# Substitutions in a nanobody against a bacterial DUF1902 protein

A tyrosine on a short loop, set between helical residues, is the landmark of this site on a bacterial DUF1902 domain-containing protein. The helical residues offer a mixture of hydrophobic, polar and charged side chains, and residues from β-strands complete the surface. Every structure and binding outcome described here was computed, and none was measured in an experiment.

Target sequence: MTYTITVTNTGDWLWECDVTVGDLQGKIRVACETEQEAYDYAEKTFLPDLRRNYPRQLSDLVFPWEVPVEEPKPEVIE

Starting nanobody: QVQLVESGGGLVQAGDSLRVSCAGSGFFSDMYALGWFRQAPGKEREFVASIYYDFFTDYADSVRGRFTISRDNAESMMYLQMNSLKPEDTAVYYCAASRPSGRPADEPEAYDYWGQGTQVTVSS

Predicted starting complex, target first:
């Protein structure tokens, strides 16, 4: 399951995050100093909270920090 | 503190529609998680519908396609539009609210605040 976050400045310290998750889409408003802080709130606070509230629907939602980065090393016999 | 008051319940015929409302007070706009639950006599309170923020919704399978949850943050209201009502929908309907939590929205434990309920009775 994929997600997207697009951040738009809407005022001084005000941001709008356009969020999609699978087929669902919506907007959240974030008050913070930088675009990256707004993006991080949406990705690292809002979406994980949403997944915890809807585990049956969003169990396939996976974030980059949850993806394994190593393959198991093969064992050599002999 | 948040206080929730349901209204709009009543007696209707099978096949009718009814809209129940939940009026919030206090810090209602901070309540990302909103839900409707219902309880029939002799049964446990069961999940009906939830809405998270303004866009993610979910429904119990028994009401999916017939019921619609919505919210109006400007008026501090949540609604449940119930169409094609059946006698099995007879229950006391409760609205519930919470700030973001780590608990599933279809569980009563996800919600910190509850209304006192409104009776919906569907006759055959």
């Amino acid at each position: 399951m994929t997600y997207t976050i697009t951040v738009t400045n809407t005022g001084d310290w005000l941001w709008e995050c356009d969020v999609t998750v699978g087929d669902l889409q919506g907007k959240i408003r974030v008050a913070c100093e930088t675009e990256q802080e707004a993006y991080d709130y949406a990705e690292k606070t809002f979406l994980p909270d949403l997944r915890r509230n809807y585990p049956r629907q969003l169990s396939d939602l996976v974030f980059p920090w949850e993806v394994p980065v190593e393959e198991p090393k093969p064992e050599v016999i002999e | 503190q948040v206080q929730l008051v349901e209204s709009g319940g009543g007696l209707v015929q099978a096949g009718d529609s009814l809209r129940v409302s939940c009026a919030g007070s206090g810090f209602f706009s901070d309540m990302y998680a909103l839900g409707w639950f219902r309880q029939a006599p002799g049964k446990e309170r069961e999940f009906v519908a939830s809405i998270y923020y303004d866009f993610f919704t979910d429904y119990a399978d028994s009401v999916r396609g017939r019921f619609t949850i919505s919210r109006d943050n400007a008026e501090s209201m949540m609604y449940l539009q119930m169409n094609s009502l059946k006698p099995e929908d007879t229950a006391v309907y409760y609205c519930a609210a919470s700030r973001p939590s780590g608990r599933p929205a279809d569980e009563p434990e996800a919600y910190d605040y509850w209304g006192q309920g409104t009776q919906v009775t569907v006759s055959s």

Residues are numbered sequentially along each chain, not by an antibody convention. In the starting model, the binder's CDR2 and CDR3 loops met around that tyrosine, target Y54, while CDR1 reached target F46. Each candidate was made from the reference, the best design so far, and replaced it only if predicted to be better.

## Y32F

Binder Y32, in CDR1, rested against target F46, and phenylalanine removed its hydroxyl. When Y32F was applied, binding was predicted to remain about the same. The new ring still met target F46, suggesting that the hydroxyl added little in this setting. The starting design remained the reference.

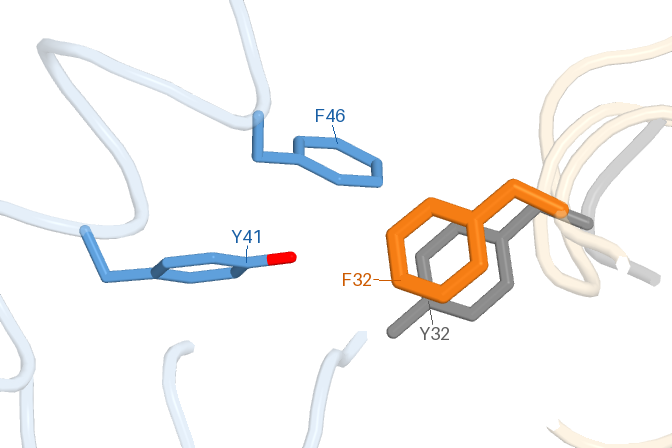
Y32F with target Y41 and F46, showing the old side chain in gray, the new one in orange and the target residues in blue. Each close-up shows one of several predicted models, with close polar atoms joined by dashes; only those that persist from model to model count as bonds in the text.

## S50Y

Binder S50, in CDR2, formed a hydrogen bond with target Y54 and was exchanged for tyrosine. The variant was expected to bind far more weakly than the reference, and it could not be placed reliably on the target. Both side chains carry a hydroxyl, but tyrosine holds it much farther out, on a ring that probably had no room here.

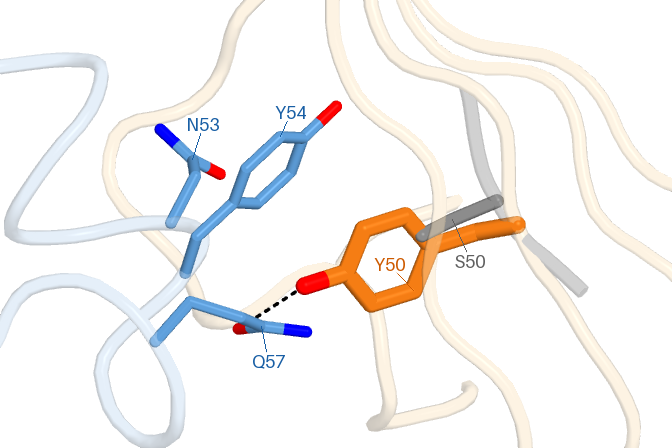
S50Y with target N53, Y54 and Q57.

## G102E

Glutamate replaced binder G102, a CDR3 residue that only grazed target R52. In silico, the substitution left affinity essentially unaltered. Despite its complementary charge, the glutamate formed no salt bridge with the arginine. Binder P100 gained contact with target D49, but without evident benefit, and G102E was set aside.

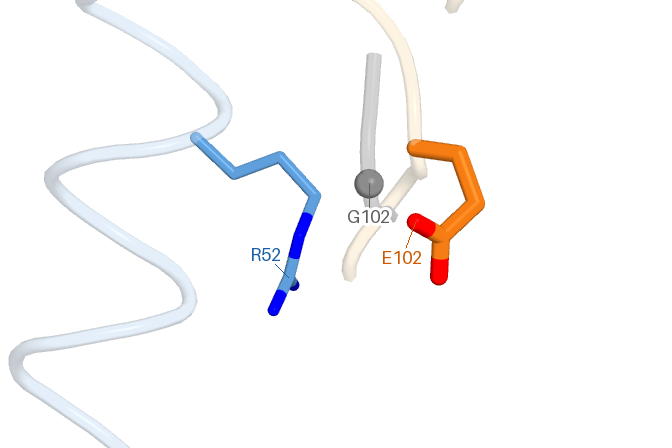
G102E with target R52.

## D106S

Binder D106, in CDR3, made a salt bridge with target R56, and serine removed its charge. With D106S applied, the interaction was predicted to weaken. No dependable bound arrangement emerged, so the likely explanation rests on chemistry: a short, neutral hydroxyl cannot match a carboxylate as a partner for arginine.

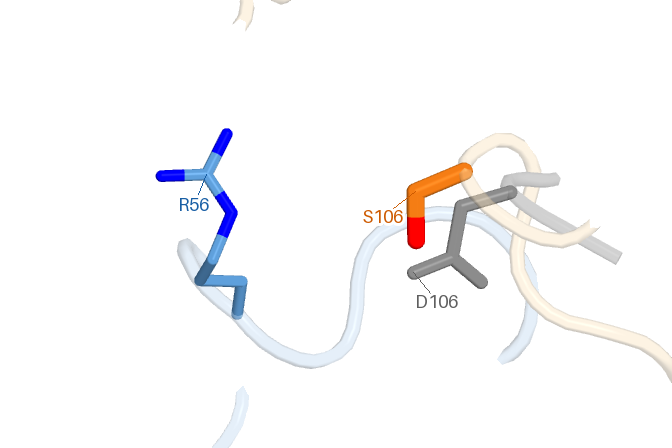
D106S with target R56.

## F56Y

This substitution added a hydroxyl to binder F56, a CDR2 ring lying among target L24, L50, Y54, Q57 and L58. The variant was expected to bind more strongly than the reference. Tyrosine kept these contacts except the one with target Q57, while binder Y52 and P100 both came against target D49. The benefit may have come from a small resettling of the interface, since no hydrogen bond appeared for the new hydroxyl. F56Y was carried forward.

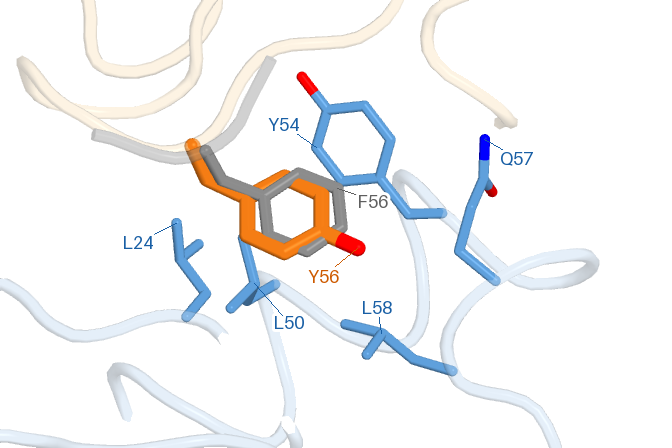
F56Y with target L24, L50, Y54, Q57 and L58.

## S101G

Glycine replaced binder S101, whose backbone linked CDR3 to target N53 by a hydrogen bond. Computed affinity fell sharply. That bond survived, but binder P100 left target D49, and a salt bridge that the reference made between binder D54 and target R29 was lost. Glycine's greater backbone freedom may have loosened the loop and disturbed contacts beyond it.

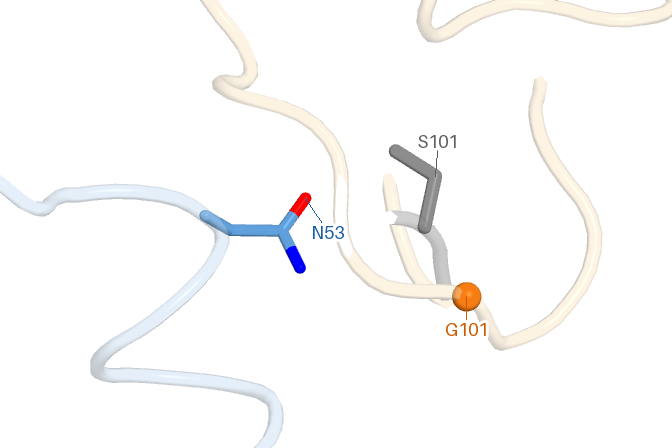
S101G with target N53.

## P100A

Binder P100, the CDR3 proline now lying against target D49, was changed to alanine. When P100A was applied, binding was predicted to weaken greatly, and the model gave no trustworthy placement. Proline restricts the backbone as well as supplying a contact surface, so alanine probably cost the loop some of its shape.

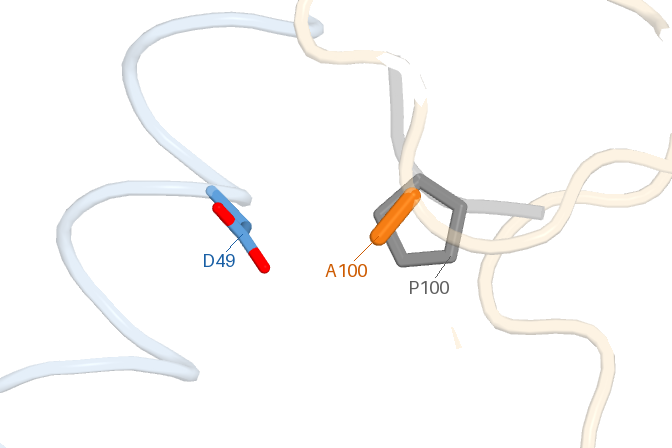
P100A with target D49.

## Y32W

In the current reference, binder Y32 touched target F46 and also formed a hydrogen bond with target Y41. A variant with tryptophan here was expected to bind much more weakly. Its position on the target was uncertain. Since phenylalanine had been tolerated earlier, the bulk of the indole was a likelier cause than the missing hydroxyl.

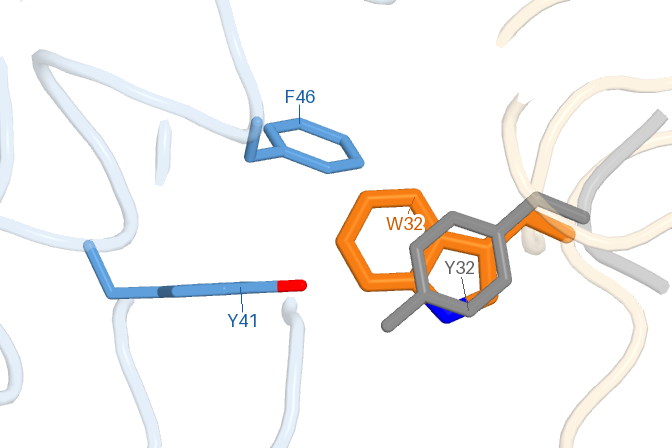
Y32W with target Y41 and F46.

## R103V

Valine replaced binder R103, a CDR3 residue in only marginal contact with target R52 and N53. In silico, R103V lowered affinity severely. Valine stayed just as peripheral, while binder Y32 lost its contact with target F46. The local contacts did not explain so large an effect, although a β-branched side chain may have strained the loop.

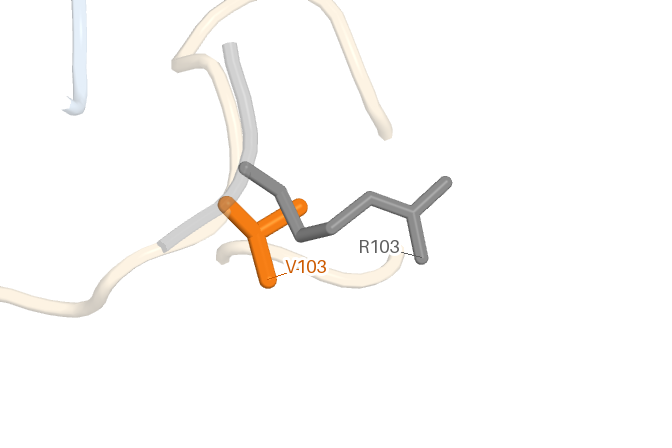
R103V, with no target residue close enough to be drawn.

## A105Y

Binder A105, in CDR3, nestled against target N53 and Y54 and shared a backbone-to-backbone hydrogen bond with the former. When tyrosine was put in its place, the interaction was predicted to become far weaker. No convincing complex was obtained. Such a bond requires the main chains to approach closely, which a methyl group allowed and an aromatic ring presumably prevented.

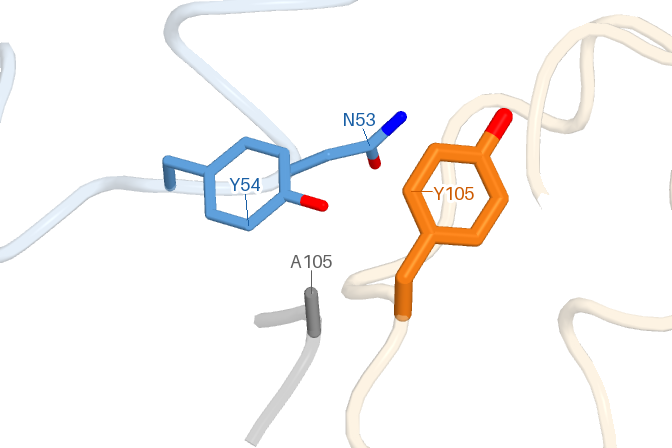
A105Y with target N53 and Y54.

## Y56K

Lysine replaced binder Y56, the CDR2 ring surrounded by target L24, L50, Y54 and L58. The candidate was expected to show far weaker binding than the reference, and its docking could not be established. The substitution probably exchanged good hydrophobic packing for the cost of burying a charge among leucines.

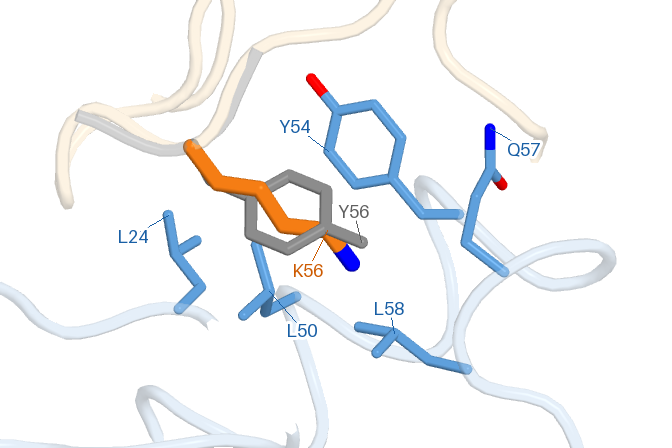
Y56K, laid onto the earlier design's pose, with target L24, L50, Y54, Q57 and L58.

## F55Y

A hydroxyl was added to binder F55, a CDR2 residue touching target G26 and F46. Computed affinity dropped steeply. The tyrosine kept those contacts, reached target V19 and L50, and formed a hydrogen bond with the V19 backbone. However, binder Y32 lost both target Y41 and F46, and binder Y53 lost its bond to the backbone of target R29. Accommodating the hydroxyl may have displaced the neighboring rings, so that a local gain came at a greater overall cost.

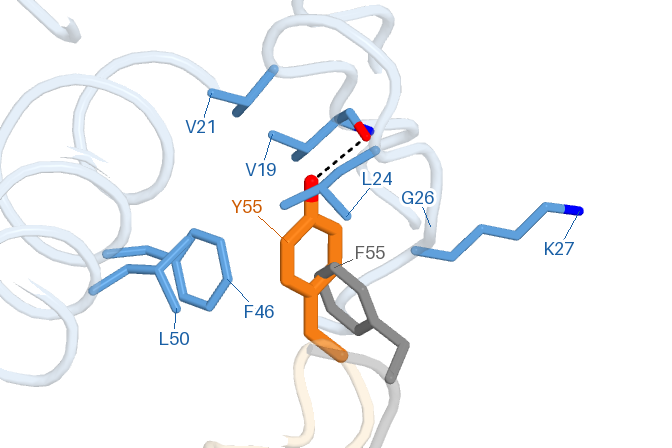
F55Y with target V19, V21, L24, G26, K27, F46 and L50.

## R103G

This candidate removed the side chain of binder R103, which merely brushed target R52 and N53. When R103G was applied, binding was predicted to strengthen. Glycine itself made little contact, but the backbone hydrogen bond to target N53 passed from binder S101 to P100. Glycine can adopt backbone angles that valine strongly disfavors, so loop geometry could account for both results at this position. The new reference was F56Y+R103G.

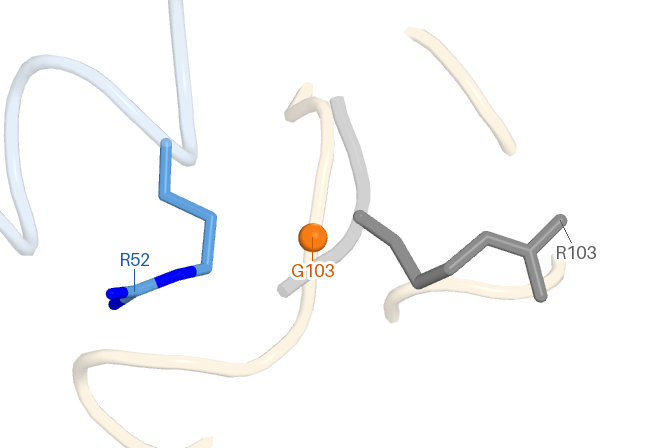
R103G with target R52.

## A33I

Binder A33, in CDR1, scarcely reached target N53 and was enlarged to isoleucine. The variant was expected to bind more weakly than the reference. Isoleucine did pack against target N53, and the backbone of binder P100 gained a hydrogen bond to target R52. These gains did not explain the decline, though pressing a nonpolar group against a polar amide may have carried a cost.

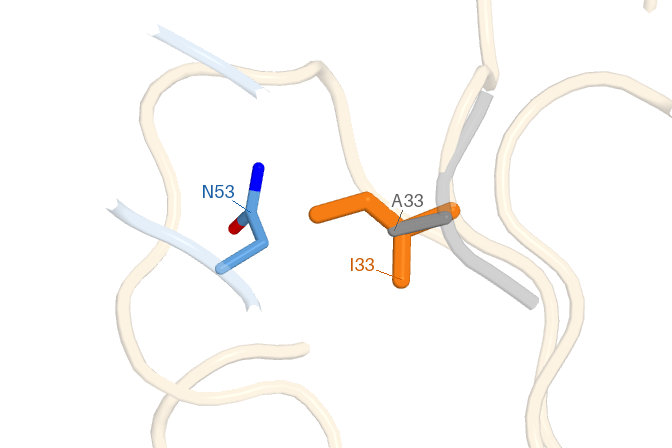
A33I with target N53.

## S101G on F56Y+R103G

Glycine was again substituted for binder S101, which now made only glancing contact with target D49 and R52. In silico, the substitution lowered affinity. The glycine backbone and binder Y52 each formed a hydrogen bond with target D49, but binder P100 lost its packing there and its bond to target N53. Both S101G candidates thus disturbed the proline, suggesting that serine helped to position its neighbor.

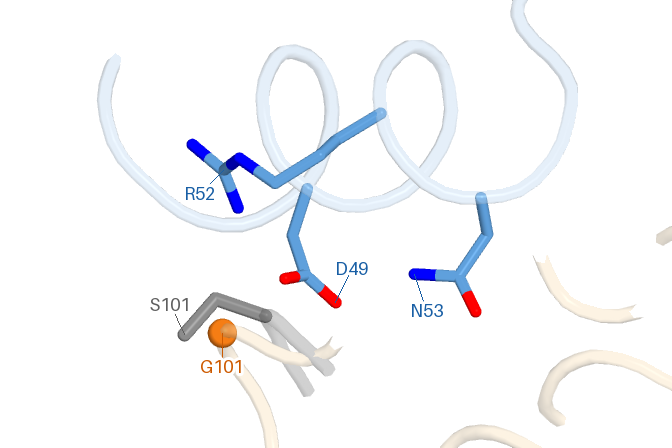
S101G with target D49, R52 and N53.

## Y52F

Binder Y52, in CDR2, lay against target F46, D49, L50, N53 and Y54. When phenylalanine replaced it, binding was predicted to strengthen. The ring kept all of these partners. Binder Y53 exchanged its hydrogen bond to the backbone of target R29 for one to target Y41, binder F55 gained target I28, and binder Y32 lost target Y41 and F46. Removing a partly buried hydroxyl may have reduced the cost of excluding water and let CDR2 settle differently. The substitution was retained.

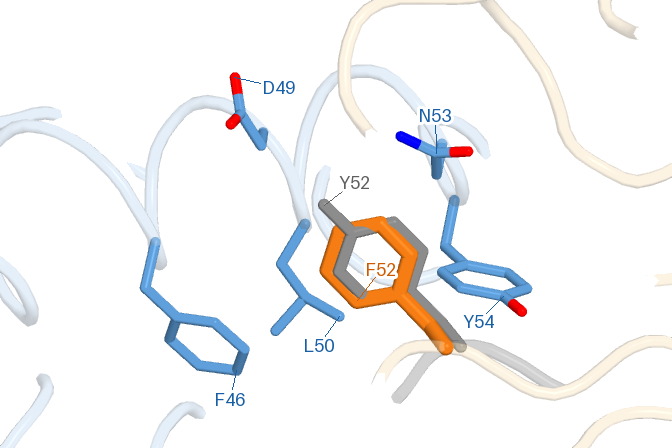
Y52F with target F46, D49, L50, N53 and Y54.

## Y52F+F56Y+R103G

The best design overall combined these substitutions. It was predicted to bind far better than the starting nanobody, although confidence in its modelled interface was only moderate.

Final sequence: QVQLVESGGGLVQAGDSLRVSCAGSGFFSDMYALGWFRQAPGKEREFVASIFYDFYTDYADSVRGRFTISRDNAESMMYLQMNSLKPEDTAVYYCAASRPSGGPADEPEAYDYWGQGTQVTVSS

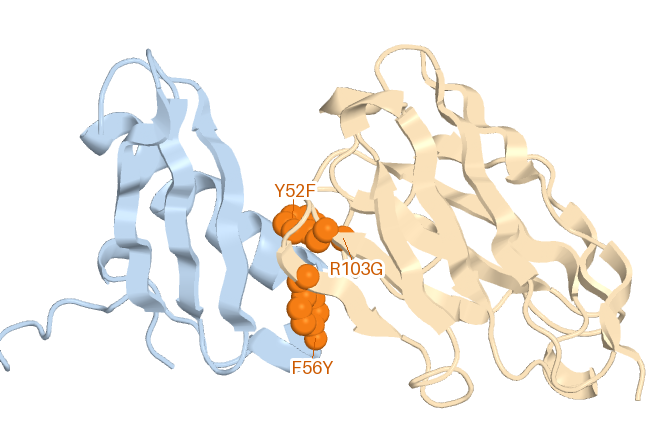
The whole final complex, with the target in pale blue, the binder in pale orange and the side chains that differ from the start as orange spheres.

## What the target wants from a binder

The predictions favored an aromatic CDR2 covering the target's hydrophobic surface. Binder F52 lay along the helix bearing target F46 and L50, binder Y53 and F55 spanned that helix and the strand residues, and binder Y56 met target L24 and Y54. The value of a hydroxyl depended on its position: phenylalanine was preferred at binder positions 52 and 55, and tyrosine at 56.

Beside target Y54, the models favored small residues, namely binder S50 for its hydrogen bond and binder A105 for its close backbone approach to target N53. They also favored an acidic side chain at binder position 106, opposite target R56. Binder D58 bonded to target Q57 and binder P104 rested on target P55, but these positions, like binder Y53, were never varied. Elsewhere in CDR3, shape appeared to matter most, with proline preferred at 100, serine at 101 and glycine at 103.

The predictions argued against added bulk at binder positions 32, 33, 50 and 105, lysine at 56, glycine at 101 and valine at 103. They also cautioned against judging a substitution by its new contacts alone, since several candidates gained a hydrogen bond yet were expected to bind less well.